The binder covers a largely hydrophobic surface on a phage tail assembly chaperone from Deinococcus, formed by helices and neighboring loops and bordered by charged side chains. Every structure and every verdict on binding here comes from computation, not experiment.

Target sequence: MTAKKKYTWQEVTNEPRGQFRVGDREFNDQDFTRRERADLYKALPGDPPLEELLLAILNARKIDPLHKDVDQEWLDANLSDKAVMRVLERVAPLIGLKLTTNEQAAESS

Starting minibinder, 72 residues: QSFEEIEREVRRLAEDADPETRRRSRKALEQIEAANRSGNPSGFGGFSPRQVLRFLAFYLRLRARFRRRQRQ

Folding the sequences together gives this model.
């Protein structure tokens, strides 16, 4: 029954749907199209360093594609390990992996 | 740093401490193993099970580092 709910703008939360900020940079978390995933897969080595996969995902999701890519140095300079964990949770669905919905399930008690 | 080492670490972390982390990690790991066994990587949108496993390992290491006991 709820599948017939009107499309409403989800505003919401602490961050807009589809957009989030990391440091002074903005990214979106919309699902990749098949072409985008194919391009991203082709660009990655077969066994990338742990942060390189994250950086590749973020660079594929820059709000302004003309901004320079973020890199390991930017990651190290701008994010704590806690912030990196939160970014990983936010982008994990983009690679088909649902890690958690911390906002709803973990705090119920 | 080897693939086998990371797989072992993920399996250990998937059985650790936080019940919600365990449940989600086990589900993710089962999907990765099924894709690897079938030889069909398309379950992750073109990413290989190895790439997805490394992503999961990275997340679990960070979560284990910052998991805090609520009683402390």
């Amino acid at each position: 029954m709820t599948a017939k709910k009107k499309y409403t703008w989800q505003e919401v939360t602490n961050e807009p749907r589809g957009q989030f900020r990391v440091g002074d940079r903005e990214f979106n978390d919309q699902d990749f199209t098949r072409r985008e995933r194919a391009d991203l897969y082709k660009a990655l080595p077969g066994d990338p360093p742990l942060e390189e996969l994250l950086l590749a995902i973020l660079n594929a999701r820059k709000i302004d594609p003309l901004h320079k890519d973020v890199d390991q140095e930017w990651l190290d300079a701008n994010l704590s390990d806690k912030a990196v964990m939160r970014v990983l949770e936010r982008v994990a669905p983009l690679i088909g992996l649902k890690l958690t919905t911390n906002e709803q399930a973990a705090e119920s008690s | 740093q080897s693939f086998e080492e990371i797989e072992r670490e993920v399996r250990r972390l998937a059985e650790d401490a936080d019940p919600e982390t365990r449940r989600r990690s086990r589900k993710a790991l089962e999907q990765i193993e099924a894709a690897n066994r079938s030889g069909n990587p398309s379950g992750f949108g073109g990413f290989s099970p190895r790439q997805v496993l490394r992503f999961l390992a990275f997340y679990l290491r960070l979560r284990a580092r910052f998991r805090r006991r609520q009683r402390q």

Initially, the binder's third helix lays Phe55, Phe58, Tyr59 and Leu62 across a patch that includes the target's Leu50, Leu53, Met85 and Leu88. Binder arginines pair with the target's Asp47, Asp81 and Glu89, while the second helix and the following loop add contacts to one side. Each mutant is made from, and compared with, the baseline, the best binder so far.

## Mutant 1: F55V

F55V is predicted to destabilize the complex. Binder Phe55, in the third helix, nestles among the target's Leu53, Leu88, Val91, Ala92, Ile95 and Leu97, and with valine there the binder cannot be placed reliably. This short, β-branched side chain probably reaches too little of the hydrophobic patch. The baseline stands.

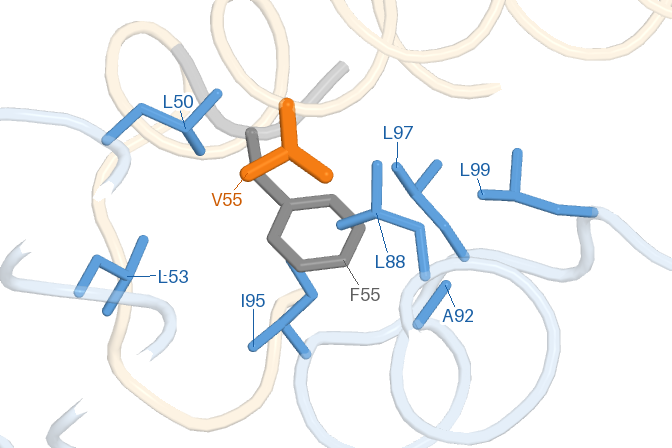
F55V near target Leu53, Leu88 and Leu97, with the old side chain gray, the new one orange and target residues blue. Here and below, any dashes link polar atoms that lie close in one sampled model; the text counts only contacts that most of the models share.

## Mutant 2: K27L and F44M

Together, K27L and F44M are predicted to stabilize the complex. Position 27, in the binder's second helix, makes no lasting contact as either lysine or leucine. In the loop, Phe44 rests on target Gly96, whereas methionine only grazes Ile95 and Gly96. These contacts do not explain the gain, but the pair becomes part of the baseline.

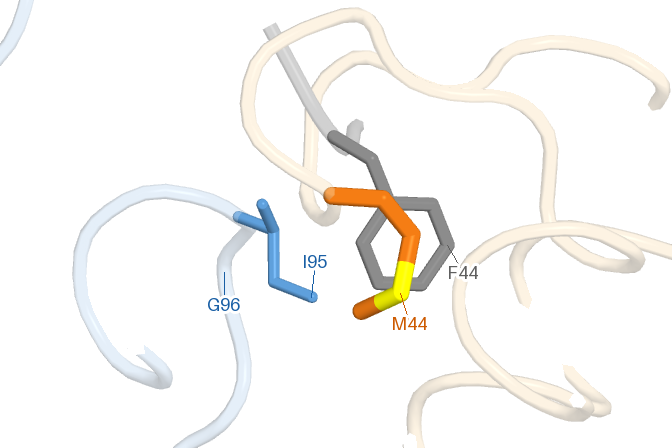
F44M beside target Ile95 and Gly96.

## Mutant 3: M44Y and R63F

Combining M44Y with R63F gives a further predicted stabilization. The binder's new Tyr44 leans on target Leu97. In the third helix, Phe63 keeps the arginine's contact with target Met85, a good partner for an aromatic ring, but gives up the salt bridge to Glu89. Binder Arg24 now pairs with that glutamate, and Leu27 meets the target's Lys98 and Leu99. The benefit may come from this wider rearrangement, and both mutations are kept.

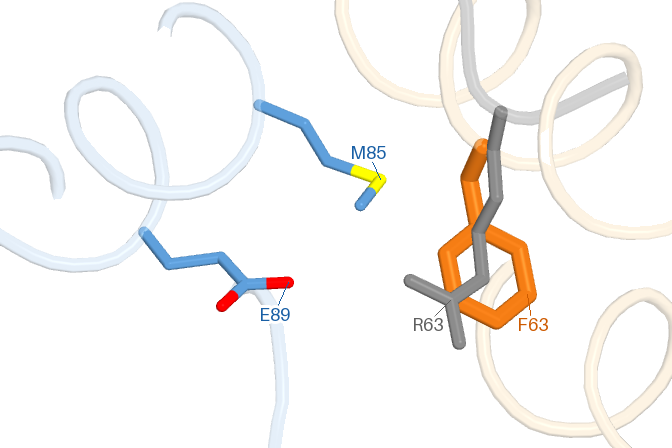
R63F with target Met85 and Glu89.

## Mutant 4: F58S

F58S is predicted to stabilize the complex and joins the baseline. The phenylalanine in the third helix touches the target's Leu50, Glu51, Val84 and Leu88, while serine reaches only Leu50. Elsewhere, binder Gln51 gains a hydrogen bond to the backbone of target Gly46, and Arg54 a salt bridge to Asp47. Removing the ring may let the helix settle more comfortably against this target loop.

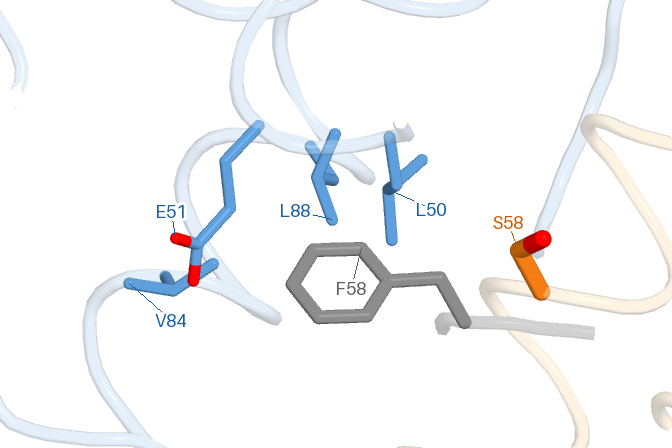
F58S among target Leu50, Glu51, Val84 and Leu88.

## Mutant 5: Q31L

A large destabilization is predicted for Q31L, which is discarded. Binder Gln31, in the second helix, lies against target Lys98 and hydrogen-bonds to its backbone. Leucine is similar in size but cannot make that bond, and the mutant has no dependable binding mode. The polar amide probably helps fix the helix against the target.

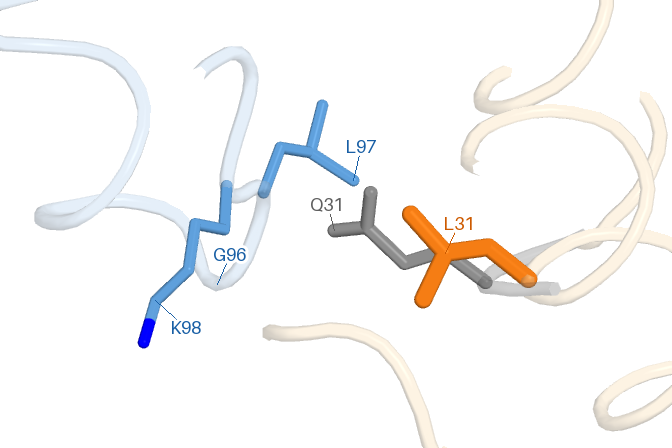
Q31L beside target Gly96, Leu97 and Lys98.

## Mutant 6: F47Y

F47Y leaves the predicted stability essentially unchanged. Phe47, in the binder's loop, sits against the target's Tyr41, Leu53 and Ile95. Tyrosine preserves these contacts and also reaches Leu97, so the site appears to accept the hydroxyl without rewarding it. The baseline keeps phenylalanine.

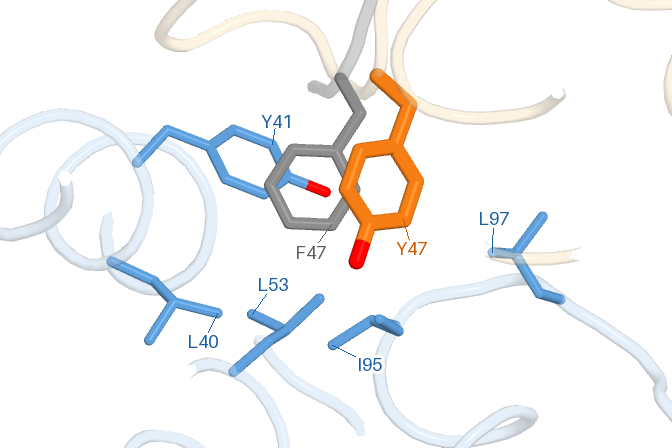
F47Y among target Tyr41, Leu53, Ile95 and Leu97.

## Mutant 7: E20F and F66P

The mutant carrying E20F and F66P is predicted to form a much less stable complex. In the baseline, binder Glu20 of the second helix only brushes target Glu107, and Phe66 covers Lys82 and Met85. The mutant's position on the target is uncertain. Proline lacks a backbone NH and could distort the third helix, although E20F may contribute too. Neither is kept.

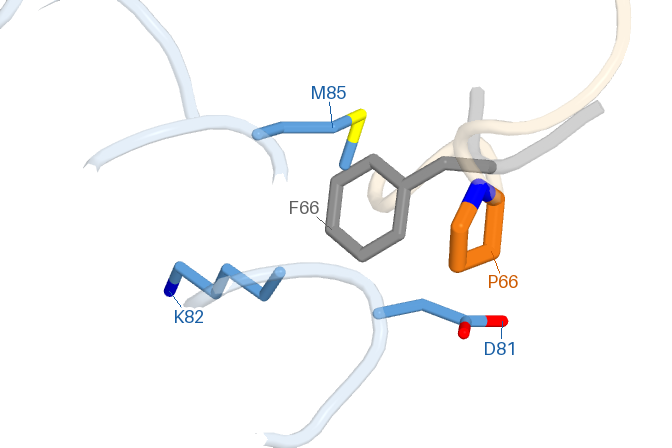
F66P, overlaid on the baseline's pose, near target Asp81, Lys82 and Met85.

## Mutant 8: R23W and R24H

R23W with R24H is predicted to destabilize the complex severely. From the binder's second helix, Arg23 touches target Gln104, while Arg24 forms a salt bridge to Glu89 and a hydrogen bond to Ser108. No convincing arrangement emerges for the mutant. Histidine, shorter and mostly uncharged, is probably a poor substitute at 24, but the tryptophan's effect cannot be separated. Both arginines stay.

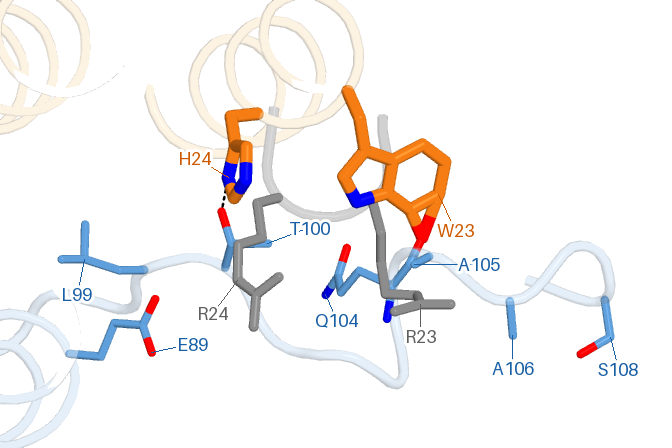
R23W and R24H near target Glu89, Gln104 and Ser108.

## Mutant 9: F47I and Y59R

Pairing F47I with Y59R causes a steep drop in predicted stability, and the pair is rejected. The binder loses the loop ring that meets target Tyr41, Leu53 and Ile95. It also loses Tyr59, which lies across target Met85, Leu88 and Leu99 and hydrogen-bonds to Glu89. Arginine could pair with that glutamate, but would bring charge onto a hydrophobic surface. Either change might account for the mutant's poorly defined placement.

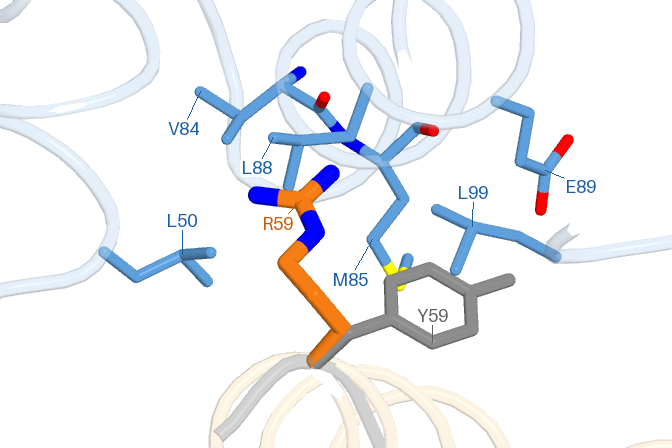
Y59R, superimposed on the baseline's pose, with target Met85, Leu88, Glu89 and Leu99.

## Mutant 10: R23Q and L56W

R23Q and L56W together are predicted to destabilize the complex greatly. Binder Gln23 keeps the contact with target Gln104 and adds a hydrogen bond. In the third helix, Leu56 only skims target Leu97 and Leu99, whereas tryptophan presses against Lys98 and Leu99. Binder Leu27 loses touch with Lys98, suggesting that the large ring crowds its neighbor. The baseline is retained.

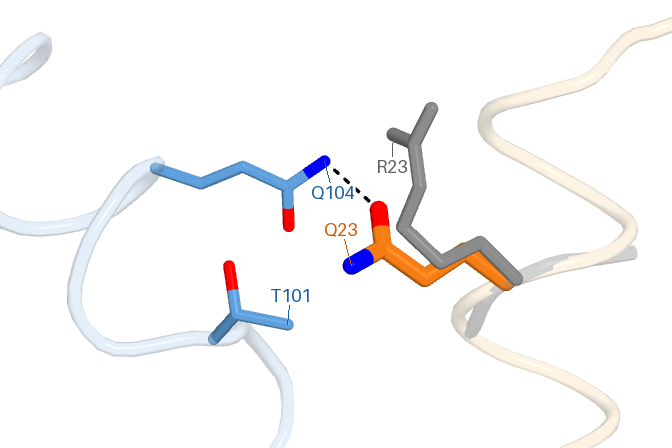
R23Q beside target Thr101 and Gln104.

## Mutant 11: R24F and S42Y

With R24F and S42Y, the complex is predicted to be far less stable. Phenylalanine cannot reproduce binder Arg24's polar links to target Glu89 and Ser108, and tyrosine adds bulk to the binder's loop where serine has only glancing contact with target Arg37. The mutant has no trustworthy modelled interface, leaving the cause unresolved. Both mutations are dropped.

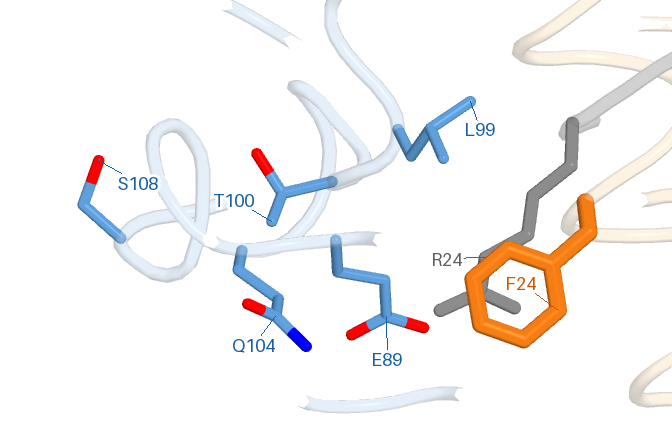
R24F near target Glu89, Thr100 and Ser108.

## Mutant 12: R24L

R24L alone is predicted to destabilize the complex sharply. The bonds to target Glu89 and Ser108 disappear, and leucine makes only faint contact with Leu99 and Thr100. Binder Leu27 also comes away from target Lys98, Leu99 and Thr100, and new contacts from Phe47, Arg50 and Leu56 do not compensate. Arg24 thus appears to hold the second helix in place, and it stays.

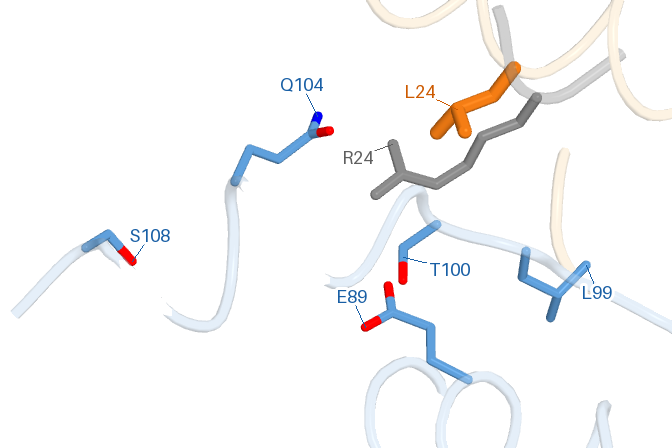
R24L with target Glu89, Leu99, Thr100 and Ser108.

## Mutant 13: R24H and Y59F

A major predicted destabilization follows from R24H plus Y59F. Binder Arg24 and the hydroxyl of Tyr59 both bond to target Glu89, so this mutant strips the carboxylate of those partners, and its docking becomes unreliable. Because replacing Arg24 can be costly by itself, the hydroxyl's own value remains unknown. The baseline does not change.

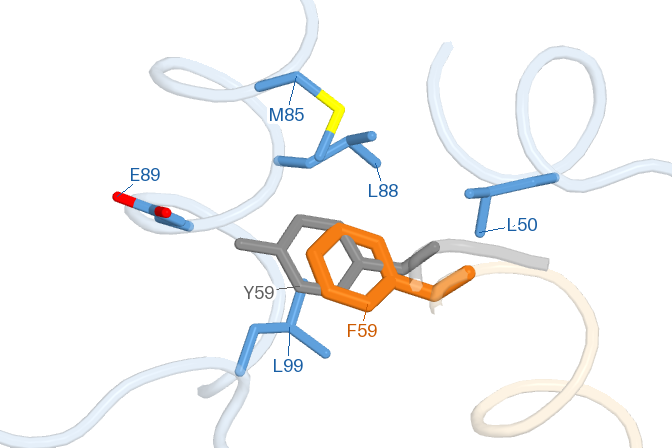
Y59F among target Met85, Leu88, Glu89 and Leu99.

## Mutant 14: F66V

F66V is predicted to stabilize the complex and is carried forward. Near the end of the third helix, valine keeps the ring's contacts with target Lys82 and Met85 and adds Asp81. Binder Leu62 now reaches target Val84, and Arg24 touches Thr100. A compact hydrophobic side chain may let the helix lie closer while preserving the backbone hydrogen bonding that proline would interrupt.

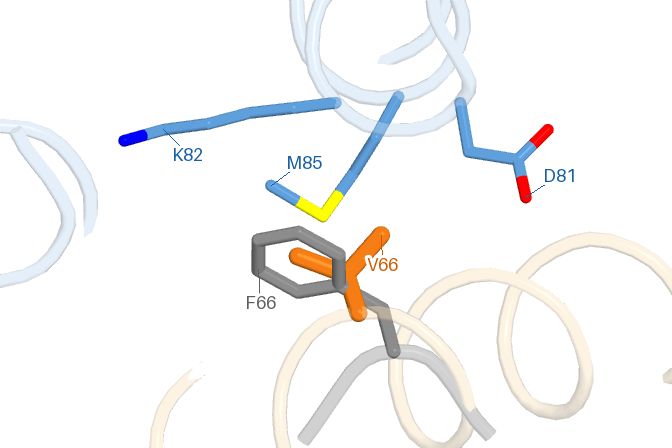
F66V against target Asp81, Lys82 and Met85.

## Mutant 15: L27V and F47W

Introducing L27V and F47W is predicted to destabilize the complex heavily. Binder Leu27 rests along target Lys98, Leu99 and Thr100, and Phe47 fits against Tyr41, Leu53 and Ile95, with a backbone hydrogen bond to Tyr41. The mutant finds no well-defined position. Valine may be too short, tryptophan too large, or both, and neither is adopted.

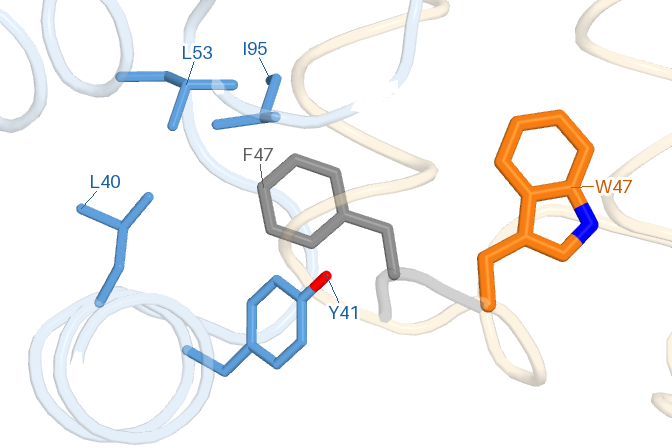
F47W, laid onto the baseline's pose, near target Tyr41, Leu53 and Ile95.

## Mutant 16: L53A and F55L

The combination of L53A and F55L is predicted to stabilize the complex, and becomes the baseline. Binder position 53, in the third helix, makes no persistent target contact before or after. Leu55 keeps the phenylalanine's contacts with target Leu50 and Leu53 but loses Leu88, Ala92, Leu97 and Leu99. Binder Phe47 gains target Pro48, while its backbone bond to Tyr41 and the Arg24 bond to Ser108 disappear.

These contacts do not readily explain the gain. Leucine reaches farther than valine and suits a helix better, which may be why it is tolerated here, though the surrounding binder has also changed since F55V.

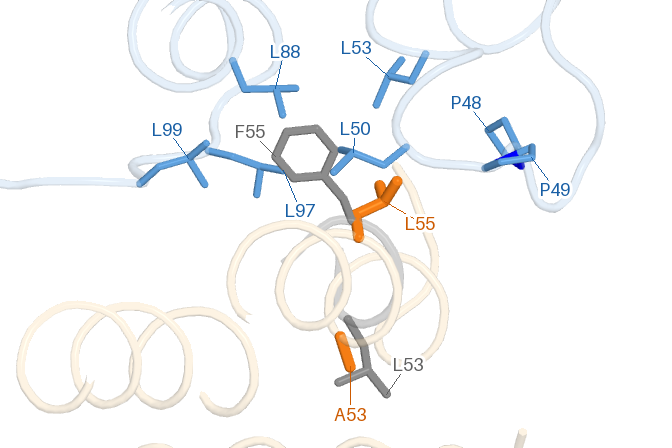
F55L and L53A, with target Pro48, Leu50, Leu53 and Leu88.

## Mutant 17: R54E

R54E is predicted to neither stabilize nor destabilize the complex appreciably. Binder Arg54, in the third helix, forms a salt bridge with target Asp47 and hydrogen-bonds to its backbone, whereas glutamate makes no sustained contact. The ion pair may be worth little because it competes with water, or because binder Arg50 can serve the same aspartate. Arginine remains in the baseline.

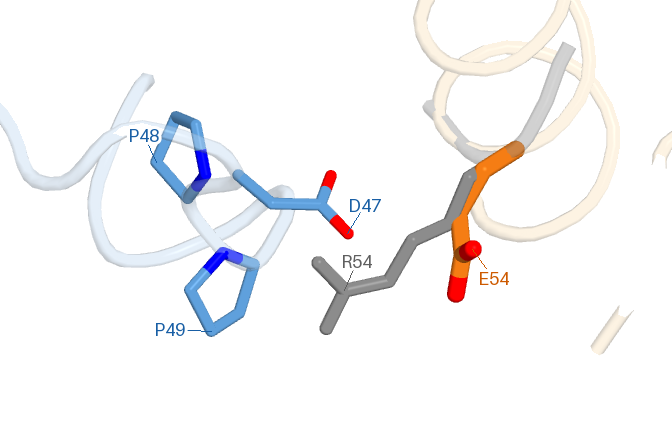
R54E near target Asp47, Pro48 and Pro49.

## Mutant 18: G45A

Predicted stability holds about level with G45A. The glycine in the binder's loop scarcely reaches target Tyr41, and alanine sets a methyl group against it. There seems to be room for this small addition but little to gain, so glycine stays.

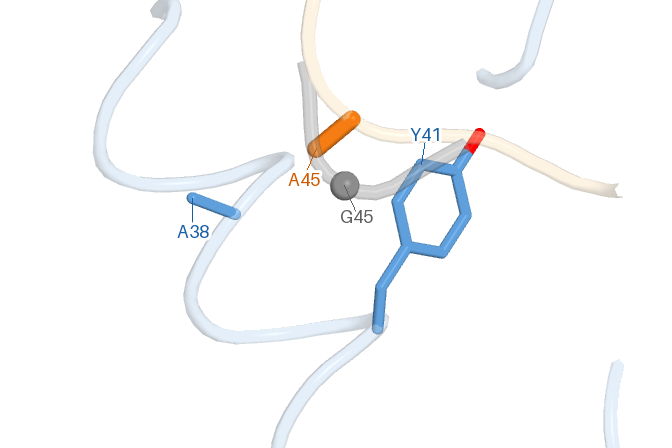
G45A beside target Ala38 and Tyr41.

## Mutant 19: R54W and L56Q

R54W with L56Q is predicted to destabilize the complex substantially, and is not kept. Binder Trp54 still touches target Asp47 and bonds to the backbone of Pro48, but forms no salt bridge. Gln56 replaces leucine's light touch on target Leu99 with a firmer one and bonds to the backbone of Lys98. Meanwhile, binder Gln31 loses its own bond to that backbone, and Leu27 leaves Lys98 and Leu99. Since the Arg54 salt bridge seems dispensable, displacement of the second helix by Gln56 is a plausible cause, though this mutation is not tested alone.

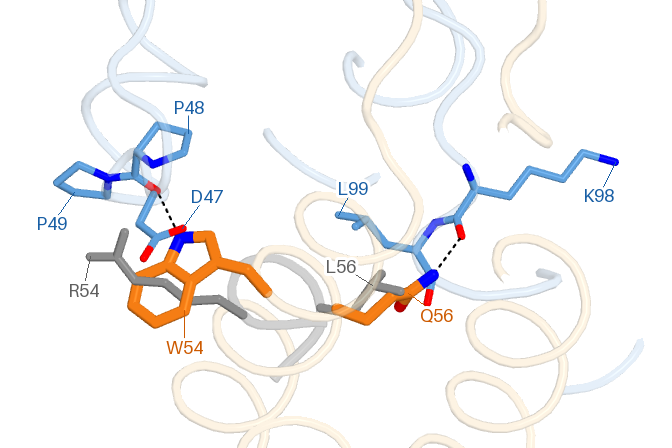
R54W and L56Q with target Asp47, Pro48, Lys98 and Leu99.

## What the target favors

The best design is mutant 16, which carries K27L, F44Y, L53A, F55L, F58S, R63F and F66V relative to the start. It is predicted to form a far more stable complex, with a confidently modelled interface.

Final sequence: QSFEEIEREVRRLAEDADPETRRRSRLALEQIEAANRSGNPSGYGGFSPRQVARLLASYLRLFARVRRRQRQ

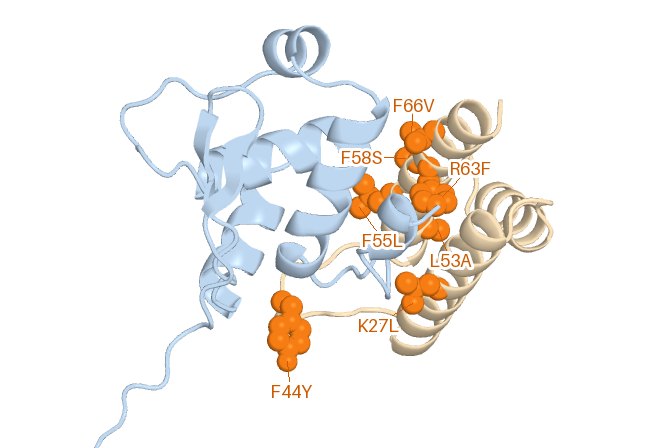
The final complex, with the target pale blue, the binder pale orange and side chains that differ from the start as orange spheres.

The predictions favor a binder whose second helix holds the target loop from Lys98 to Thr100. Single mutations support arginine at 24 and the hydrogen-bonding glutamine at 31, with Leu27 providing hydrophobic contact between them. Arg24 pairs with target Glu89 in earlier baselines and bonds to Thr100 in the final one, so its length and polarity may matter more than any one partner.

Along the third helix, they favor moderate bulk: leucine at 55 (alongside Ala53), serine at 58 and valine at 66. Binder Tyr59 bonds to target Glu89, while Leu62 and Phe63 cover Met85. In the binder's loop, phenylalanine or tyrosine suits position 47. Binder Arg65 and Arg69 complement target Asp81 but are untested, and the charge at 54 appears optional.

The predictions argue against leucine at 24 or 31 and valine at 55. More tentatively, since the evidence comes from paired mutations, they discourage other replacements of Arg24, proline in the third helix, isoleucine or tryptophan at 47, and side chains at 56 that compete with the second helix for target Lys98.